A Charged and Greasy Surface: Antibody Changes against HypA

How does one antibody grip a surface that is both greasy and charged? The target here is HypA, a hydrogenase maturation factor from Enterobacteriaceae that helps deliver nickel to hydrogenase enzymes. The site combines a helix and neighbouring strands. Tryptophans and aliphatic side chains want to be covered, while acids and bases lie among them and want partners of opposite charge. A good binder must satisfy both.

The binder is an antibody Fv with a heavy chain (HC) and a light chain (LC). Each mutant below carries one change to the best design so far, and the change is kept only if the mutant ranks better. Structures and rankings alike come from computation, not from any measurement. Residues are numbered sequentially along each chain.

Target sequence: MHELSLAFSVVELLEEQSKSQTFKRVTDVWIDIGALACIEPQALESGLRSASQGTLAQGARFHLRTQPASAWCFECQQPFSTPHHRGDCPRCGSHQIQVAKGDEMRLKEIAVE
Starting design, HC and LC: VH: QVQLVQSGAEVKKPGSSVKVSCKASGGDLRHLVLSWVRQAPGQGLEWMGWIFPLGDDMNYAQKFQGRVIITADESSNTAYMELNSLKSEDTAVYYCAKDPPGQEGNYIRLGGGLITIWGQGTMVTVSS VL: DIVLTQTPLSLPVSLGDQASISCRSSQSVLYTYGGSSVHWYLQKPGQSPKLLIYKVSNRYSGVPDRFSGSGSGTDFTLKISRVEAEDLGVYFCSQGSYDDVTTFGAGTKLELK

Modelled complex:
């Protein structure tokens, strides 16, 4: 259900892009899935195939890649890798951190006709 | 053709914040990847981040993480860049810039990377 | 982040000279499909930058054919076959990378001898 809802949102974005660009069909879609995004890749792929039926993305190949997560430490002013949304900077122990990458799904590229 | 018109010059004290606006005309802000780039006097260009409202997506340069907030107001077709905890080295011209999805032949990149249209720039001076 | 190193930082010329500007990246700047996301901009005094060349070698609309771009991997070059007065200013290379981070070279000032 969560992944299917995301899949419909991806197809809607593709259709909106076709209005501002000159393409009529999507043949390939590349999606980065953040390690912290709480998205099951196989469920998303299945949802994308279902949601794309009868649309400009029908029959498209979906390429999903897991993106590692990173966070920023405001005390150290340096990034670090993190498996979690929360935690302390491993360098200085500060709680003043922000997840910078890897907590979202991102549409990267498409191939069109 | 899309045009980007920015808010006027500002003078700020260290420790304060600035919020620069960028109004798009001739196109729908939702469909734009809008970047913010700054240039200190006599210096080069420094990318700060981008927003893509249609894709509900954004990215910040590491240097500005936690100090910069980039937003878009679709109802007014206006984007904003807010920079907090200002320092004298933040004195610069701040540009908003259209960074469309990059298209090469049959491939379209849906993130930042190519800037085609620049706003006129907003001078922000940070001095005590 | 990918670092772009431009050389030279200053390029004195006479009108009619050929000019060549180098941009070297700290790592490969390939798209997933083998294209390079390297672009060139010209900033004239008192003006915003303007796009000249996108994706290594493609001239943007309205750019004279005396401008050409080339390169691959980590080494990229902008050439001006015959410098005119309107070509004076600062040239920046840029890349839009794998992580959707944009970086710029430090700039090359093209100026009269």
């Amino acid at each position: 259900m969560h992944e299917l809802s995301l899949a419909f949102s991806v197809v809607e974005l593709l259709e909106e892009q076709s209005k501002s660009q000159t393409f009529k069909r999507v043949t390939d879609v590349w999606i980065d899935i953040g390690a912290l995004a709480c998205i099951e890749p196989q469920a998303l792929e299945s949802g994308l195939r279902s949601a794309s039926q009868g649309t400009l993305a029908q029959g498209a190949r979906f390429h999903l890649r897991t993106q590692p997560a990173s966070a920023w430490c405001f005390e150290c002013q340096q990034p670090f890798s993190t498996p979690h949304h929360r935690g302390d900077c491993p360098r200085c122990g500060s709680h003043q951190i922000q997840v910078a990458k890897g907590d979202e799904m991102r549409l990267k590229e498409i191939a069109v006709e | 053709q899309v045009q980007l018109v920015q808010s006027g010059a500002e003078v700020k004290k260290p420790g304060s914040s600035v919020k620069v606006s960028c109004k798009a005309s001739g196109g729908d802000l939702r469909h734009l990847v809008l970047s913010w780039v700054r240039q200190a006097p006599g210096q080069g260009l420094e990318w700060m981040g981008w927003i893509f409202p249609l894709g509900d997506d954004m990215n910040y340069a590491q240097k500005f993480q936690g100090r910069v907030i980039i937003t878009a107001d679709e109802s007014s077709n206006t984007a904003y860049m807010e920079l907090n905890s200002l320092k004298s080295e933040d004195t610069a011209v701040y540009y908003c810039a259209k960074d469309p999805p990059g298209q090469e032949g049959n491939y379209i990149r849906l993130g930042g990377g190519l800037i085609t249209i620049w706003g006129q720039g907003t001078m922000v001076t940070v001095s005590s | 982040d990918i670092v772009l190193t431009q050389t030279p930082l200053s390029l004195p010329v006479s009108l009619g000279d050929q000019a060549s500007i180098s941009c070297r990246s700290s790592q490969s700047v390939l798209y997933t499909y083998g294209g390079s996301s390297v672009h060139w901009y010209l900033q004239k005094p008192g003006q915003s930058p303007k796009l000249l060349i996108y994706k290594v070698s493609n001239r943007y609309s309205g750019v004279p054919d005396r401008f050409s771009g080339s390169g691959s991997g980590t080494d990229f070059t902008l050439k001006i076959s015959r410098v005119e007065a309107e070509d004076l200013g600062v040239y920046f290379c840029s890349q839009g990378s794998y992580d959707d981070v944009t970086t710029f070279g430090a700039g090359t000032k093209l100026e009269l001898k």

In the starting model, HC R30 pairs with target E16, HC D57 with target R106, and LC D100 with target R106 and K108. HC Y107 and I108, in CDR-H3, cover greasy surface that includes target W30 and F23.

Problem: HC R109 sits in CDR-H3. What happens with R109->A, which removes a positive charge and most of the side chain?

Solution: The mutant ranks about the same, so R109 stays. The arginine lies near target K108, a like charge, while the alanine only grazes K108 and E109. Losing the unfavourable pairing probably brings little because the arginine was contributing little either way.

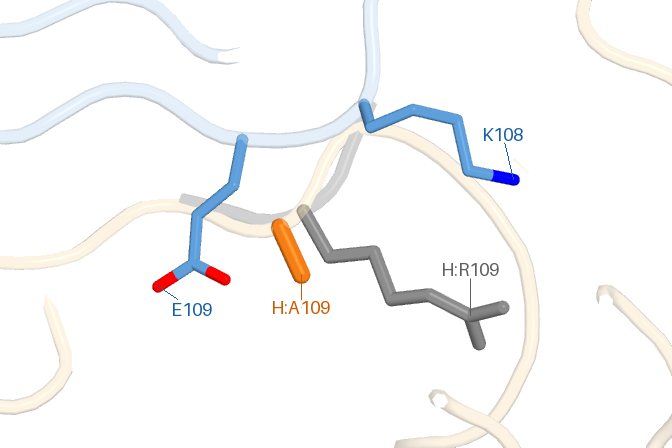
HC R109->A beside target K108 and E109, with the old side chain in gray, the new one in orange and the target's residues in blue. Throughout, dashed lines are the polar contacts of just the one model drawn; the text counts only contacts that most of the models share.

Problem: HC L54 is in CDR-H2, facing the target's helix. Can a polar ring replace a greasy chain here, as in L54->H?

Solution: Predicted affinity falls, and L54 is retained. The leucine rests against target E16, but the model cannot place the histidine reliably. A likely reason is that the more polar ring is a poorer fit for a spot that leucine fills.

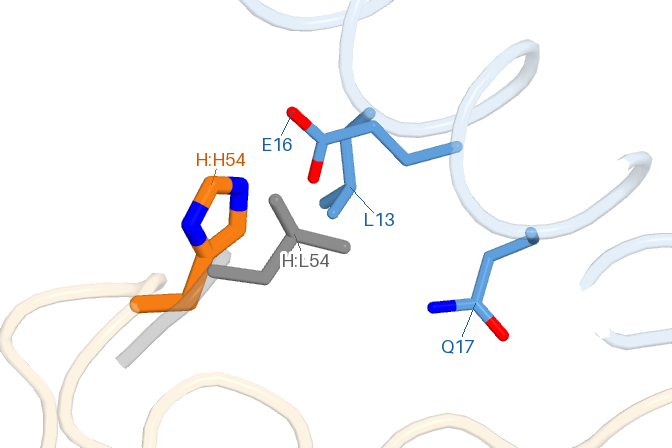
HC L54->H near target L13, E16 and Q17.

Problem: Next door, HC G55 has no side chain at all. What does G55->L do to CDR-H2?

Solution: The mutant ranks better and becomes the best design so far. The glycine only brushes target L13, whereas the leucine packs against S9 and L107. The surroundings shift too: HC R30 now forms a salt bridge with target E12, HC H31 hydrogen-bonds to E12, and HC L54 moves from E16 to S9. A few contacts are lost, including HC L110 with target Q17. The added greasy surface probably helps, though the shift may share the credit.

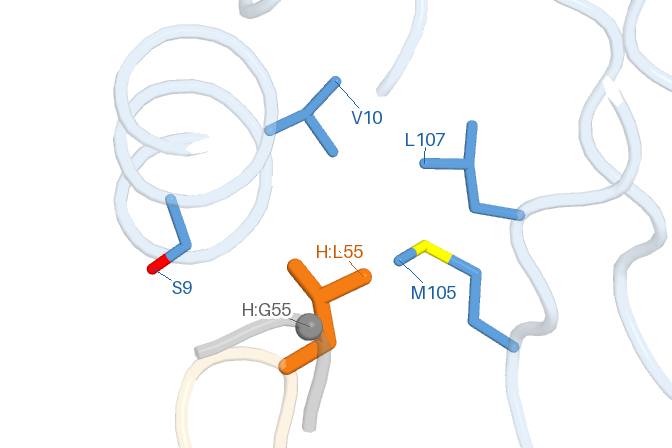
HC G55->L near target S9, V10, M105 and L107, with the old binder laid onto the new pose.

Problem: HC Y107 lies in CDR-H3. Is a small hydroxyl side chain enough, as in Y107->S?

Solution: No, the mutant ranks worse, and the tyrosine remains. Y107 covers target W30, E109 and A111; the serine keeps only E109, through a hydrogen bond. Serine is probably too small to cover the rest, and new contacts from HC R109 and L110 do not make up for it.

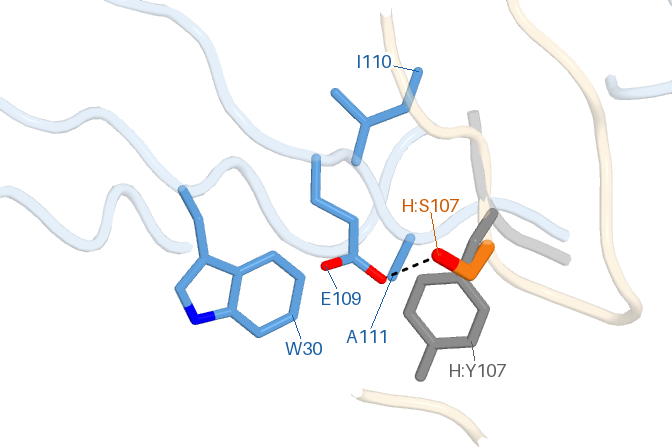
HC Y107->S near target W30, E109, I110 and A111.

Problem: Back at HC L54, now beside L55, the question is charge. How does L54->D fare?

Solution: It ranks far worse, so the change is dropped. In the best design so far, L54 packs against target S9, E12 and L13, and its backbone hydrogen-bonds to S9. The aspartate has no dependable position in the model. Swapping a greasy side chain for a negative one near the acidic E12 is probably costly.

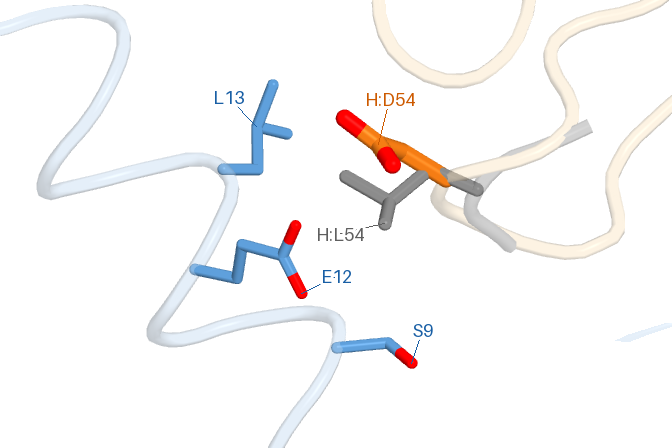
HC L54->D near target S9, E12 and L13, with the mutant laid onto the earlier design's pose.

Problem: HC L55 could become its isomer. Does L55->I, equal in size and similarly greasy, make any difference?

Solution: A large one: predicted affinity drops sharply, and L55 stays. The leucine sits against target S9 and L107, while the isoleucine is not placed with confidence. Since bulk is unchanged, side-chain shape probably matters; isoleucine branches closer to the backbone. The contacts alone do not explain so large a fall.

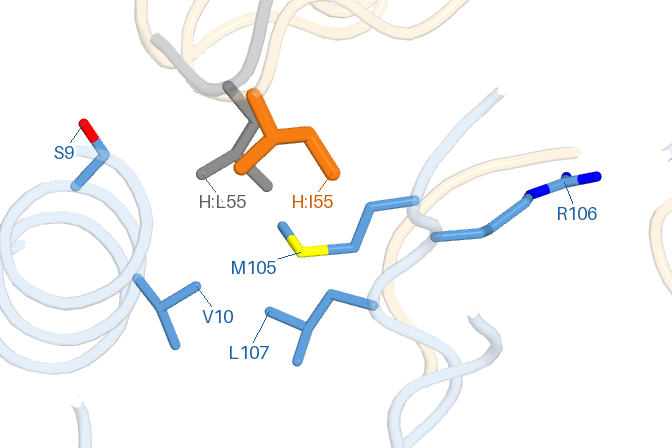
HC L55->I near target S9, V10, M105, R106 and L107.

Problem: What if the same position turns small and polar, with L55->S?

Solution: This mutant also ranks worse, and the leucine is kept. Its packing on target S9 and L107 has no reliable replacement, because the model is unsure where the serine goes. Serine probably offers too little greasy surface.

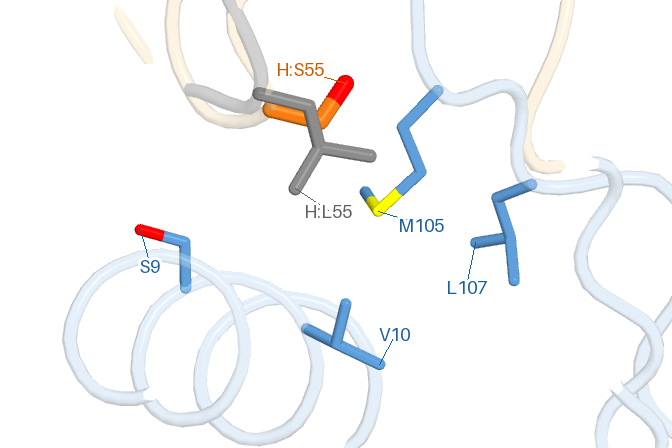
HC L55->S near target S9, V10, M105 and L107, with the mutant laid onto the earlier design's pose.

Problem: HC Y107 returns with a long, positively charged candidate. Can Y107->R do the work of an aromatic ring?

Solution: The mutant ranks better, and R107 is carried forward. Like the tyrosine, the arginine packs on target W30 and A111, and HC L110 gains contact with target L13. Arginine is long enough to cover what serine could not, and its positive charge probably suits the nearby acidic E109.

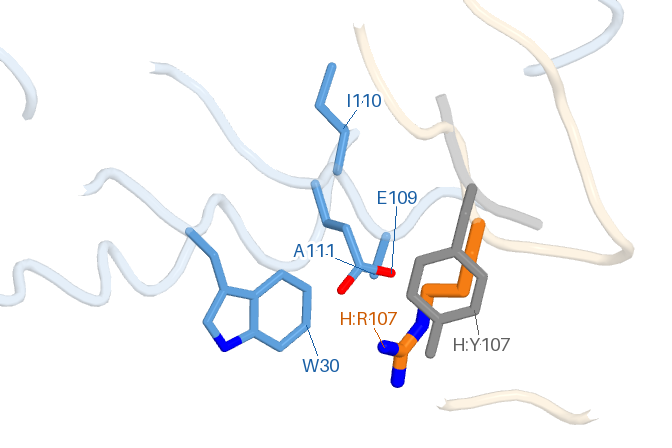
HC Y107->R near target W30, E109, I110 and A111.

Problem: LC D100, in CDR-L3, is acidic. Would a large aromatic ring serve better, as in D100->Y?

Solution: It ranks worse, and D100 stays. The aspartate forms salt bridges with target R106 and K108; the tyrosine touches both but cannot neutralize them. Losing the negative charge between two bases is the likely cost.

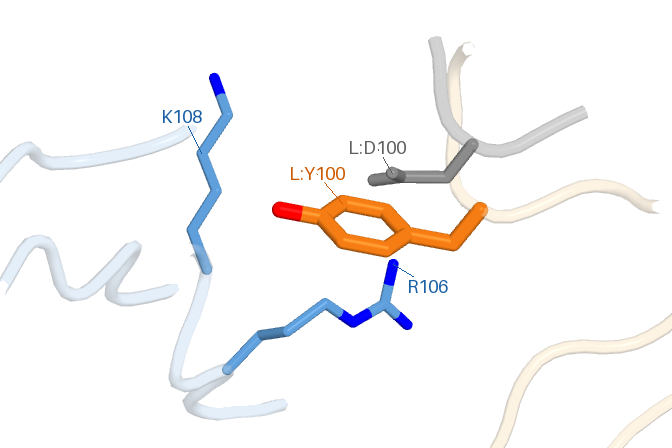
LC D100->Y near target R106 and K108.

Problem: HC Q103 sits at the edge of the contact, in CDR-H3. Does Q103->H matter there?

Solution: Predicted affinity falls, so Q103 is kept. The glutamine makes light contact with target Q21, T22 and V112, and the histidine reaches only Q21. HC P101 also loses its packing on target Q17, yet two backbone hydrogen bonds appear elsewhere. These mixed contacts do not clearly explain the result.

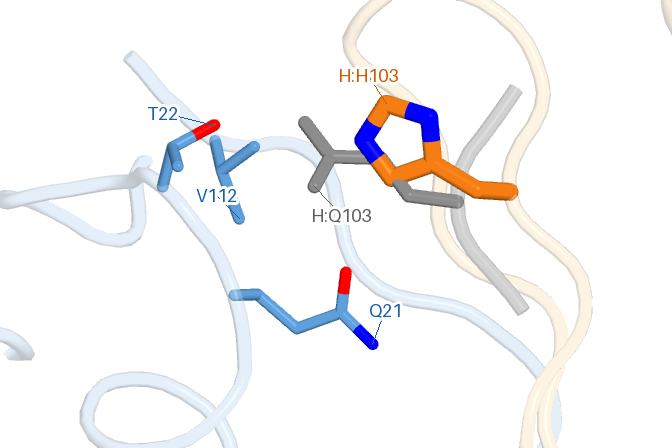
HC Q103->H near target Q21, T22 and V112.

Problem: HC N59 is a polar residue in CDR-H2. How much is lost when N59->A trims it?

Solution: Almost nothing: the mutant ranks about the same, and the asparagine stays. N59 lightly touches target K101 and R106, and the alanine still grazes R106. So slight a contact probably contributes little.

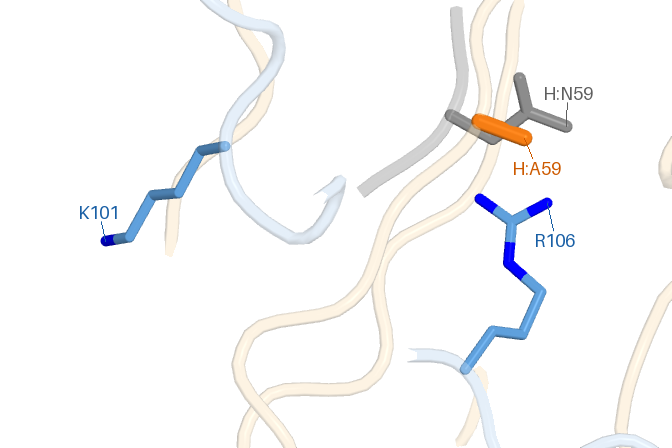
HC N59->A near target K101 and R106.

Problem: HC Q103 can also be cut back. Is Q103->A any easier to accept than histidine?

Solution: It is not; this mutant ranks worse too, and Q103 remains. Alanine, like histidine, keeps only a faint touch on target Q21 and loses T22 and V112. Those small losses may matter, but they are weak evidence, particularly as backbone hydrogen bonds are gained elsewhere.

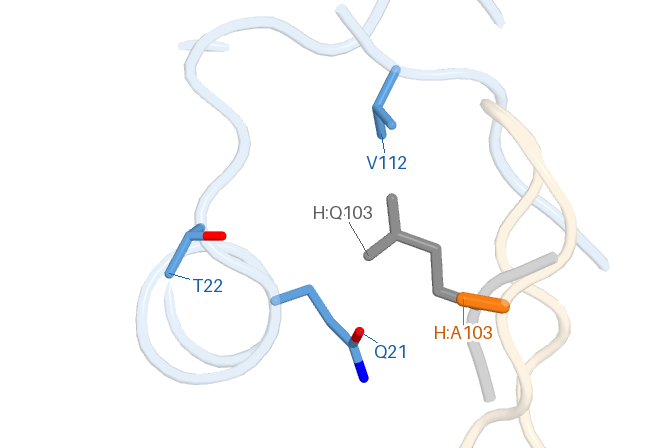
HC Q103->A near target Q21, T22 and V112.

Problem: LC Y33 is an aromatic residue in CDR-L1. Can a smaller polar side chain stand in, with Y33->N?

Solution: The mutant ranks worse, and the tyrosine is retained. Y33 packs on target E109, but the asparagine holds no steady contact with the target. It is probably too small to fill the tyrosine's place.

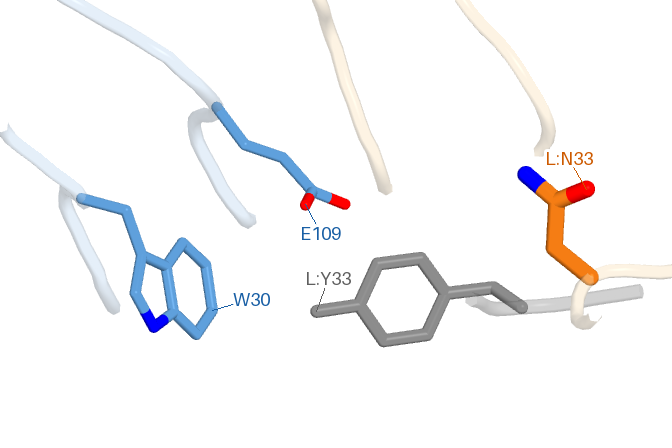
LC Y33->N near target W30 and E109.

Problem: HC L110, in CDR-H3, is already greasy. What does a flat aromatic ring add, in L110->F?

Solution: Predicted affinity rises, and F110 joins the best design so far. The leucine packs on target L13, L107 and I110; the phenylalanine keeps these and adds Q17 and K108, along with a backbone-to-backbone hydrogen bond to K108. LC Y33 loses its packing on E109 in exchange. The larger ring probably covers more of the surface.

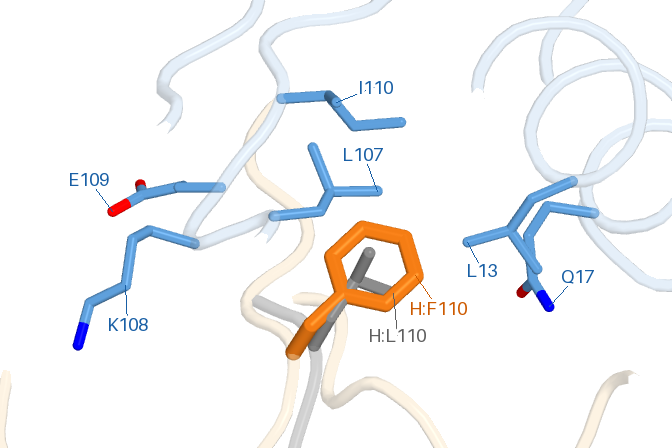
HC L110->F near target L13, Q17, L107, K108, E109 and I110.

Problem: How much of that depends on size? F110->V keeps the position greasy but shrinks it.

Solution: The mutant ranks far worse, and F110 stays. Valine packs only on target L107, giving up L13, Q17, K108 and I110 as well as the backbone hydrogen bond. LC Y33 also loses its contact with target W30. Greasiness without enough bulk is probably not sufficient here.

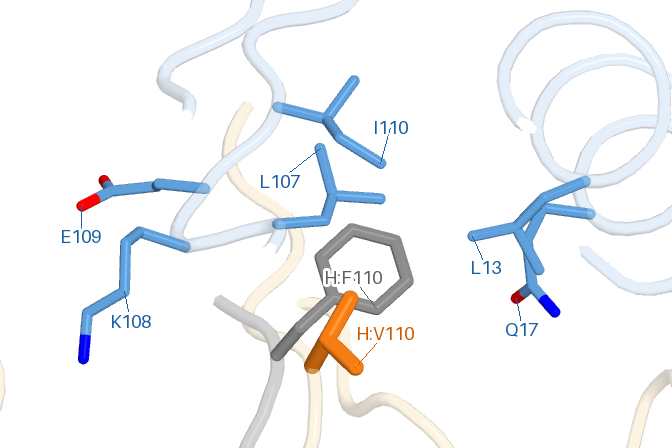
HC F110->V near target L13, Q17, L107, K108, E109 and I110.

The overall best design therefore carries three HC changes, G55->L, Y107->R and L110->F, with the LC unchanged. It ranks far better than the start, and its interface is modelled with confidence. HC R107 now also forms a salt bridge with target E109, and HC L55 packs on target M105.

Final design, HC and LC: VH: QVQLVQSGAEVKKPGSSVKVSCKASGGDLRHLVLSWVRQAPGQGLEWMGWIFPLLDDMNYAQKFQGRVIITADESSNTAYMELNSLKSEDTAVYYCAKDPPGQEGNRIRFGGGLITIWGQGTMVTVSS VL: DIVLTQTPLSLPVSLGDQASISCRSSQSVLYTYGGSSVHWYLQKPGQSPKLLIYKVSNRYSGVPDRFSGSGSGTDFTLKISRVEAEDLGVYFCSQGSYDDVTTFGAGTKLELK

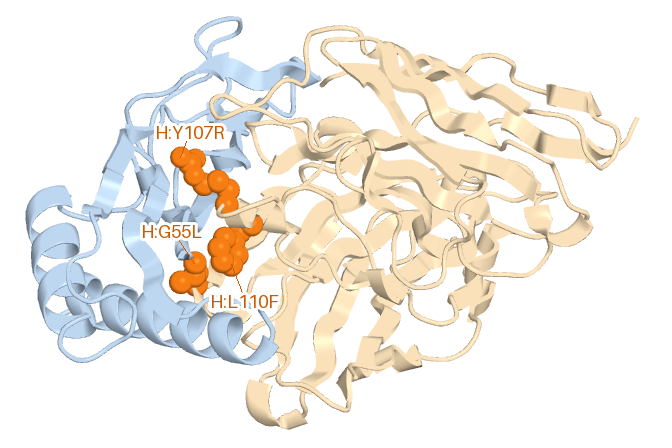
The whole final complex, with the target in pale blue, the binder in pale orange and the side chains that differ from the start as orange spheres.

What does this target want from a binder? The predictions favor leucine at both HC 54 and HC 55, facing the helix and the strand beside it. Polar replacements rank worse at both, and even isoleucine fails at 55. At HC 107 they favor a side chain long enough to cover W30 and A111, with arginine ahead of tyrosine and serine too small. At HC 110 they favor a large aromatic, with phenylalanine ahead of leucine and valine far behind phenylalanine.

On the light chain, an acid at D100 suits the basic R106 and K108, and Y33 is better left aromatic than cut to asparagine. HC Q103 is also best kept, though the reason is unclear. HC R109 and N59 tolerate alanine, so they look like poor places to seek large gains. Above all, avoid shrinking the side chains that cover the greasy patches, and avoid putting an acid at HC 54, near E12.